# Side-chain swaps in a nanobody against SecB

Target, the protein-export chaperone SecB from Pseudomonadota (possibly a single domain): HFMTNGNGAPVEQAAPQLNVLAQYTKDLSFENPNAPASLGQQQQQPAINIQINVGANNLSENEYEVILSIEGKAETGGKVMFSFDLAYAGVFRIVNVPKENLHPLVMIECPRLLFPFAREIVATSVRD

Starting nanobody (VHH): QVQLVESGGGLVRTGGSLRLSCAASGSDLSFLLFKWYRQAPGLQREWIATILPRDTINYASSVEGRFTGSRENEETVYLYLNNLEPEDTAVYYCEVLNLPRSEYYWGQGTQVTVSS

Folding the sequences together gives this model.
């Protein structure tokens, strides 16, 4: 590296670190618009569609809010059996990571760390 | 909703110290991120420090080593101003971000005046 920190010598970097500072739900909704009464007989298995999106906001020098958005819908015969919408977020501190690796860490690894918690929230909401 | 009150400003001689406080009140006060700014006459607002929910604190290079932030609890943070110089004269503002709600709030500011 050609970079100096003002005193003319190269600086050896400390090891990369990724720390989770906070986790929280930003939005959660669940709807069951077609009550089970219309499905009291043997029915087709619902078609399930899941859409996952990731967003991020830079909160401070090394800190990012990463938002994992999960939308889902279960349909049978053109009718929505249930739907859900979850925005689950965490605040991550990322230091000593090369710039070219920062975007994949924020957009892939951080959401991966959030996903088990988000999945449990969705699973609990579906069970009622 | 959330209201912010800054306090602790005043008149102090060069080399002196002050403690500023920012207190949030209202509903839904979890996971607050606090920022300190200052604005000298005729200048744009300058970021000073960010205090994250778990007491991680980042400082602007212009004040690092002289100013120290701390969090007393989820609703109150301090900024300790040490070795003050006339160039530190400004209105100091607190901003809070409610992370779950993505809502921003500003305080009224507190005047710091450093005399020679």
């Amino acid at each position: 590296h050609f970079m100096t920190n003002g005193n003319g010598a190269p600086v050896e970097q400390a090891a990369p670190q990724l720390n989770v500072l906070a986790q929280y739900t930003k939005d959660l909704s669940f709807e069951n618009p077609n009550a089970p009464a219309s499905l009291g007989q043997q029915q087709q298995q619902p078609a399930i569609n899941i859409q996952i999106n990731v967003g991020a906001n830079n909160l401070s020098e090394n800190e990012y809010e990463v938002i994992l958005s999960i939308e889902g819908k279960a349909e049978t015969g053109g009718k929505v059996m249930f739907s859900f919408d979850l925005a689950y977020a965490g605040v991550f501190r990322i230091v000593n990571v090369p710039k070219e690796n920062l975007h994949p860490l924020v957009m892939i690894e951080c959401p991966r760390l959030l996903f088990p918690f988000a999945r449990e929230i969705v699973a609990t909401s579906v069970r009622d | 909703q959330v209201q912010l009150v800054e306090s602790g400003g005043g008149l102090v001689r060069t080399g002196g110290s002050l403690r500023l406080s920012c207190a949030a009140s209202g509903s839904d006060l979890s996971f607050l991120l606090f920022k300190w700014y200052r604005q000298a006459p005729g200048l744009q607002r300058e970021w000073i420090a960010t205090i994250l929910p778990r007491d991680t604190i980042n400082y602007a290079s212009s004040v690092e080593g002289r100013f120290t932030g701390s969090r007393e609890n989820e609703e109150t943070v301090y900024l300790y101003l040490n070795n003050l110089e006339p160039e530190d004269t400004a209105v100091y503002y607190c901003e809070v971000l409610n992370l779950p709600r993505s809502e921003y709030y500003w305080g009224q500011g507190t005047q710091v005046t450093v005399s020679s």

The site lay on strands of SecB. In the starting model, the nanobody's CDR1 and CDR3 met target A22, Y24, K26 and L59, while CDR2 reached target L21, S60 and E63. Residues are numbered sequentially along each chain, not by an antibody scheme.

Every structure and outcome here reflects a computer prediction of the interface, and none was measured in an experiment. Each mutant was built on the current lead, initially the starting nanobody, and compared with it.

## S102N

Binder S102, in CDR3, hydrogen-bonded to target K26. With asparagine there, the modelled interface deteriorated, and the swap was dropped. The mutant could not be placed reliably on SecB. Asparagine can also accept a hydrogen bond, but its longer side chain may have suited the spacing less well.

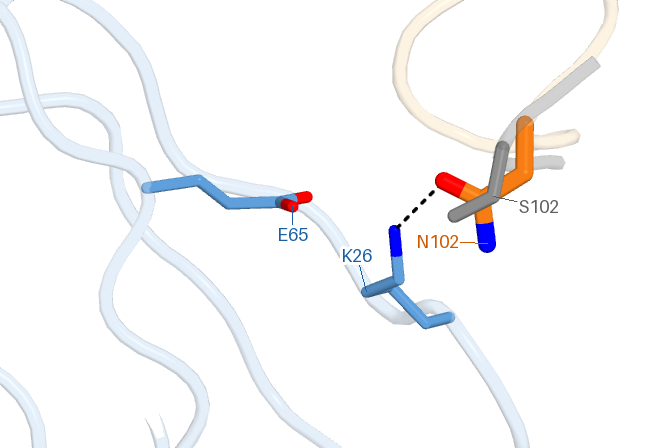
S102N near target K26 and E65, with the old side chain in gray, the new one in orange and target residues in blue. Only one of the repeated predictions is pictured each time, with dashes for its possible hydrogen bonds; only those that persist from model to model count as bonds in the text.

## L99K

Binder L99, in CDR3, rested against target Y24 and L59, and its backbone hydrogen-bonded to K26. The lysine mutant scored below the lead. Its position on the target was uncertain, but a positive charge was plausibly unwelcome on a hydrophobic patch beside another lysine.

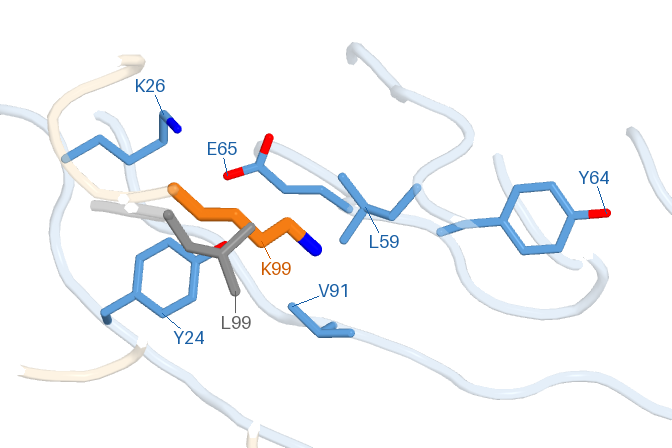
L99K laid onto the lead's pose, with target Y24, K26, L59 and E65.

## P100L

Binder P100, also in CDR3, lay against the ring of target Y24. Leucine was predicted to bind more weakly, and the lead kept its proline. No dependable arrangement of the complex emerged. Since both residues are nonpolar, proline's compact shape or its restraint on the backbone may have mattered.

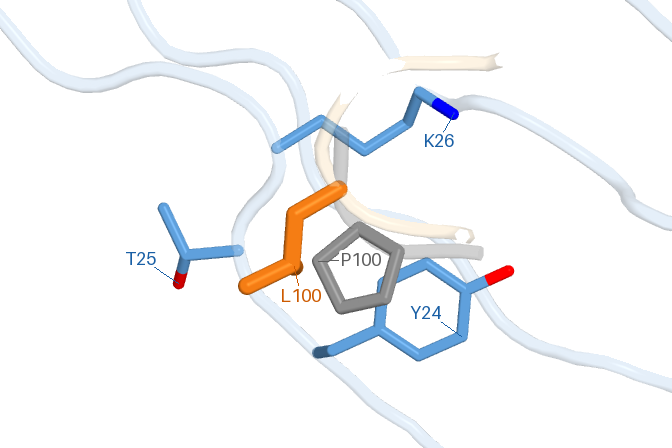
P100L beside target Y24, T25 and K26.

## N58Y

In CDR2, binder N58 formed hydrogen bonds with target S60 and E63. Tyrosine scored below it and was not kept. The model settled on no clear binding mode, so one can only infer that a large ring was a poor substitute for a small amide in this polar spot.

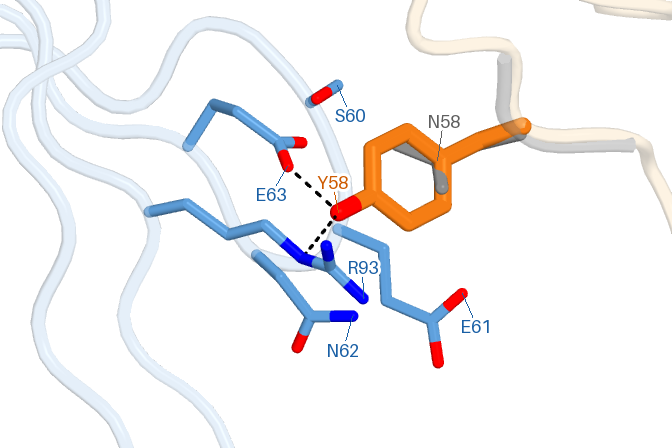
N58Y with target S60, E61, E63 and R93.

## L99R

This swap put arginine in place of binder L99, which touched target Y24 and L59 and bonded to K26 through its backbone. The modelled interface deteriorated, leaving the lead unchanged. As with lysine, the docking was uncertain. A long cationic side chain seemed ill suited here, even with target E65 nearby.

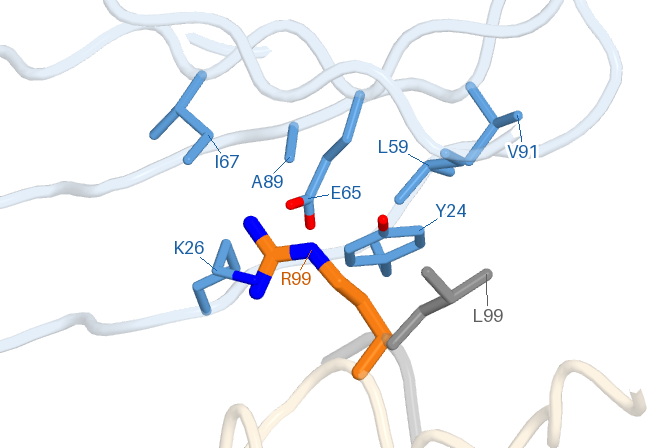
L99R laid onto the lead's pose, among target Y24, K26, L59 and E65.

## L99P

Proline next replaced the same leucine, with its contacts to target Y24, L59 and K26. The mutant was predicted to bind far more tightly and became the current lead.

P99 kept the backbone bond to K26 and the contact with L59, but not that with Y24. Elsewhere, binder F31 traded target Y24 for V91, T50 gained a hydrogen bond to target S60, and N58 gained one to target R93. Binder R54 lost its hold on target L21. Proline probably stiffened CDR3 in a useful shape while keeping the position nonpolar, as lysine and arginine had not.

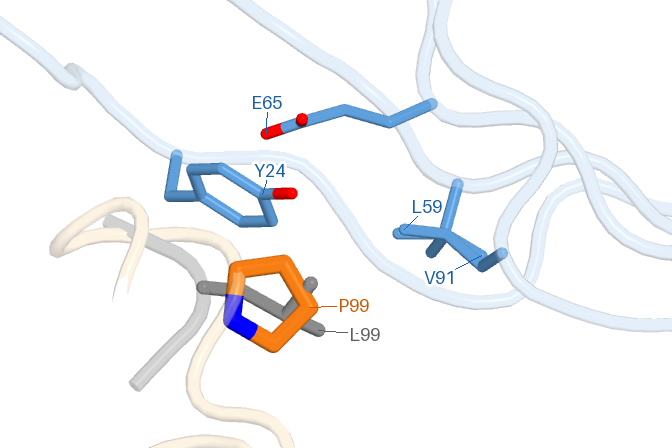
L99P with target Y24, L59, E65 and V91.

## P99R and P100V

Both CDR3 prolines were swapped: P99, which met target K26 and L59, and P100, which met Y24. This mutant scored far below the lead and was discarded. It had no trustworthy placement on SecB. Added charge and a looser loop were both plausible causes, and their effects could not be separated.

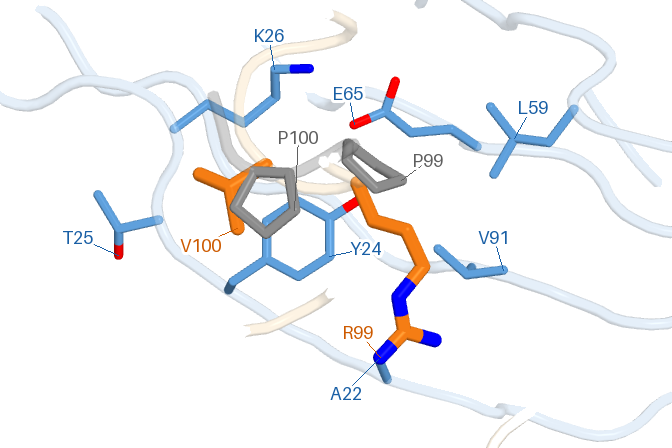
P99R and P100V laid onto the lead's pose, with target Y24, K26, L59 and V91.

## T56Y

Binder T56, in CDR2, leaned on target R93. With tyrosine, the modelled interface improved, and this mutant took over as the lead. Y56 touched target L21 as well as R93, and binder R54 gained a hydrogen bond to the backbone of target V20. The broad ring likely bridged the leucine and the arginine, which threonine was too short to do.

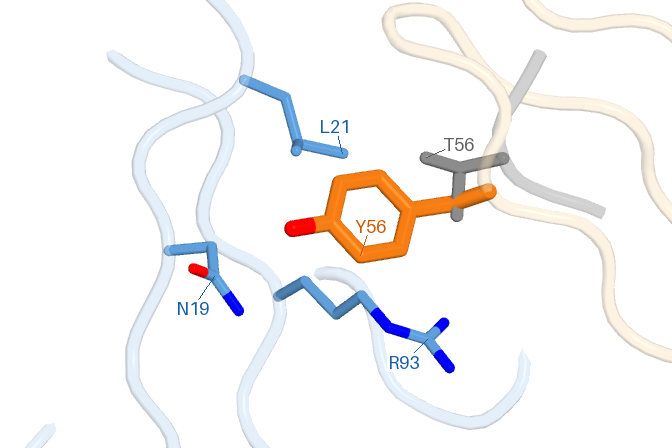
T56Y near target N19, L21 and R93.

## F31W and P100A

Binder F31, in CDR1, contacted target A22 and V91, while P100 contacted Y24. With tryptophan and alanine in their places, binding was predicted to be much weaker, and neither was retained. The complex was too uncertain to read. Tryptophan may have crowded the surface, or alanine may have relaxed CDR3.

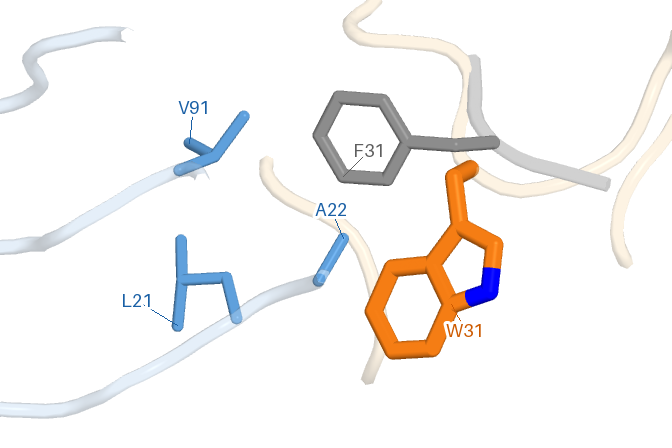
F31W laid onto the lead's pose, with target L21, A22 and V91.

## Y56G

Binder Y56 spanned target L21 and R93. The glycine mutant scored below the lead, so tyrosine stayed. G56 only grazed R93, the contact with L21 vanished, and binder R54 lost its bond to the target V20 backbone. This supported the idea that position 56 benefited from a side chain large enough to reach both residues.

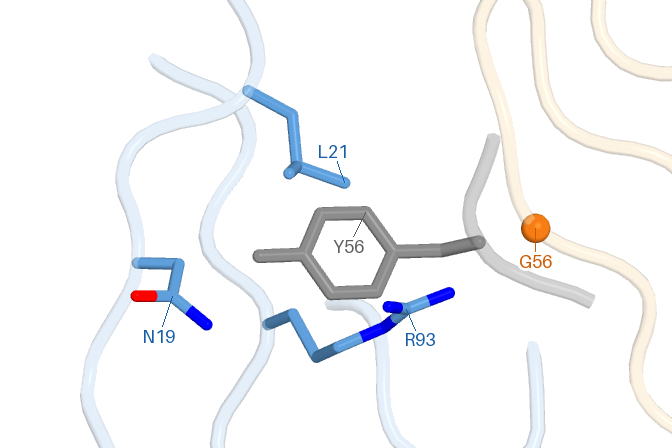
Y56G near target N19, L21 and R93.

## L97F

Binder L97, in CDR3, made only glancing contact with target L59. Phenylalanine made the modelled interface deteriorate sharply and was set aside. No reliable binding geometry was found. The light original contact did not explain so large an effect, though there may have been no room for a rigid ring.

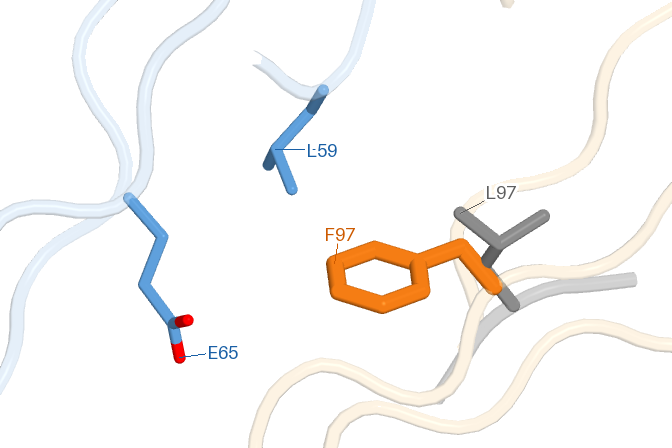
L97F with target L59 and E65.

## L33H

In CDR1, binder L33 sat against target L59. Histidine scored far below leucine, and the lead stood. The model could not dock this mutant with any certainty. A polar ring was presumably a poor partner for the target's aliphatic side chain.

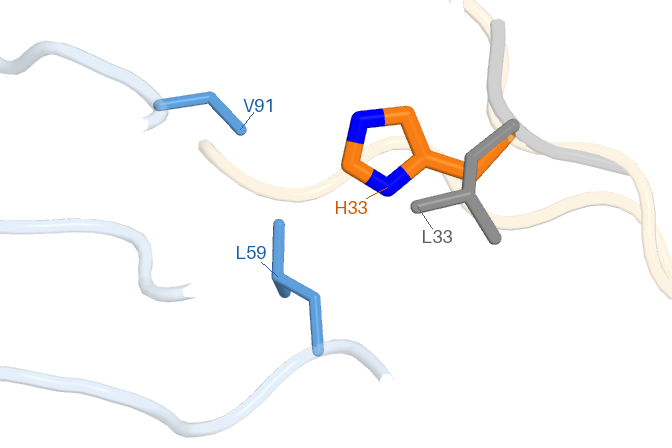
L33H laid onto the lead's pose, with target L59 and V91.

## K35W and P100G

Binder K35, in CDR1, hydrogen-bonded to the backbone of target L59 and touched S60, and P100 lay on Y24. The double mutant was predicted to bind far more weakly and went no further. Its placement was unresolved. Tryptophan removed the amine that made the hydrogen bond, and glycine removed a rigid ring, so either could have been responsible.

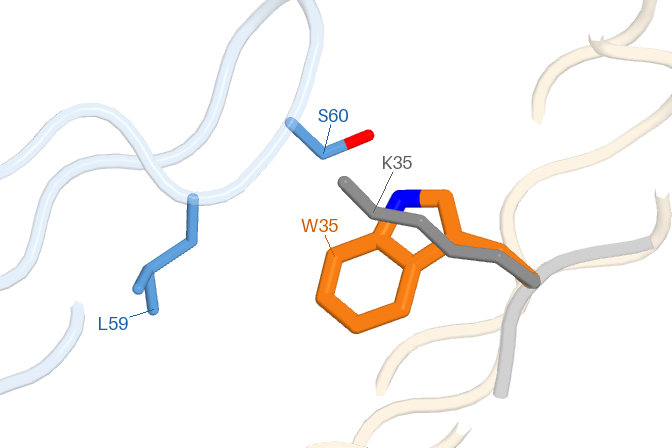
K35W laid onto the lead's pose, beside target L59 and S60.

## F31I and L33I

Two CDR1 residues became isoleucine: F31, which touched target A22 and V91, and L33, which touched L59. The modelled interface improved, and both swaps entered the lead.

I31 met A22 and Y24, while I33 kept the contact with L59. Binder L97 now sat properly against L59, P99 reached target V91, and N58 gained a hydrogen bond to target E61, although T50 lost its bond to S60. Compact aliphatic side chains may have let CDR1 and CDR3 share the hydrophobic patch more snugly. Neither swap was tested alone, so the credit belonged to the pair.

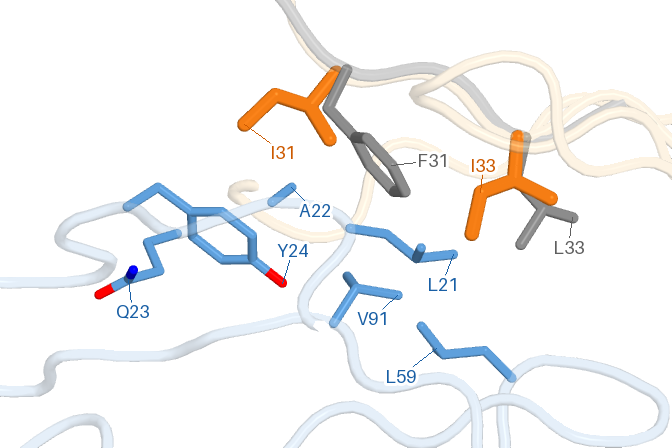
F31I and L33I with target A22, Y24, L59 and V91.

## N58H

By now binder N58 hydrogen-bonded to target E61, E63 and R93. The histidine mutant scored below the lead and was not adopted. H58 kept the bonds to E63 and R93 and pressed against R93, but lost E61. Binder T50 and framework residue W47 also lost their contacts with E61. As with tyrosine, a ring seemed to fit this polar cluster less well than the amide.

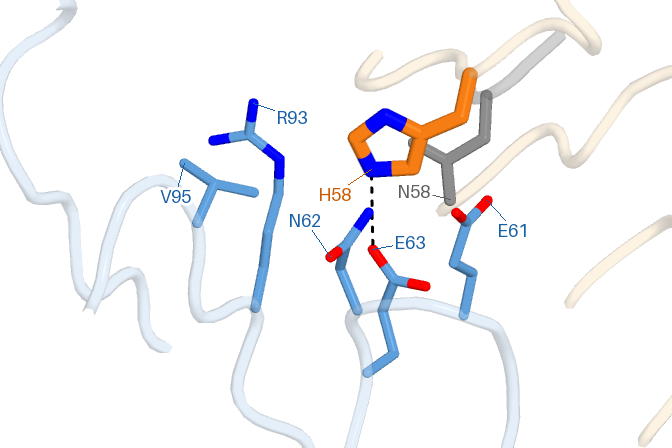
N58H with target E61, N62, E63 and R93.

## The final design

The best design carried F31I, L33I, T56Y and L99P. It scored far above the starting nanobody, and its interface was modelled with confidence.

Final sequence: QVQLVESGGGLVRTGGSLRLSCAASGSDLSILIFKWYRQAPGLQREWIATILPRDYINYASSVEGRFTGSRENEETVYLYLNNLEPEDTAVYYCEVLNPPRSEYYWGQGTQVTVSS

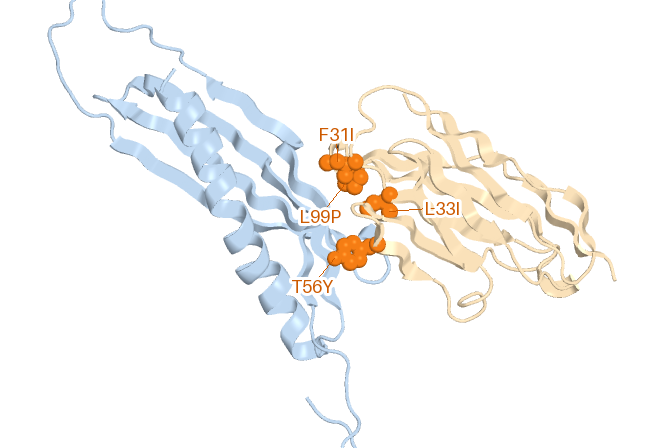
The final complex, with SecB in pale blue, the nanobody in pale orange and the side chains that differ from the start as orange spheres.

## What SecB wants from a binder

The predictions favored compact nonpolar side chains over target A22, Y24, L59 and V91. On the binder, that meant isoleucine at 31 and 33 as a pair, leucine at 97, and proline at 99 and 100. Proline at 99 gave the only large gain, and every mutant lacking P100 did worse, though only leucine was tested there alone.

Around this patch, the models favored keeping the hydrogen bonds from binder S102 and the P99 backbone to target K26, and from K35 to the target L59 backbone. In CDR2 they preferred a broad ring at 56, where tyrosine covered target N19, L21 and R93 in the final model, with R54 bonded to the V20 backbone. Position 58 was best served by a small amide linking target E61, E63 and R93, while binder W47 and T50 also held E61.

The predictions argued against positive charge at 99, histidine at 33, rings at 58 or 97, asparagine at 102 and glycine at 56. Tryptophan at 31 or 35 was suspect too, but was only seen alongside the loss of P100.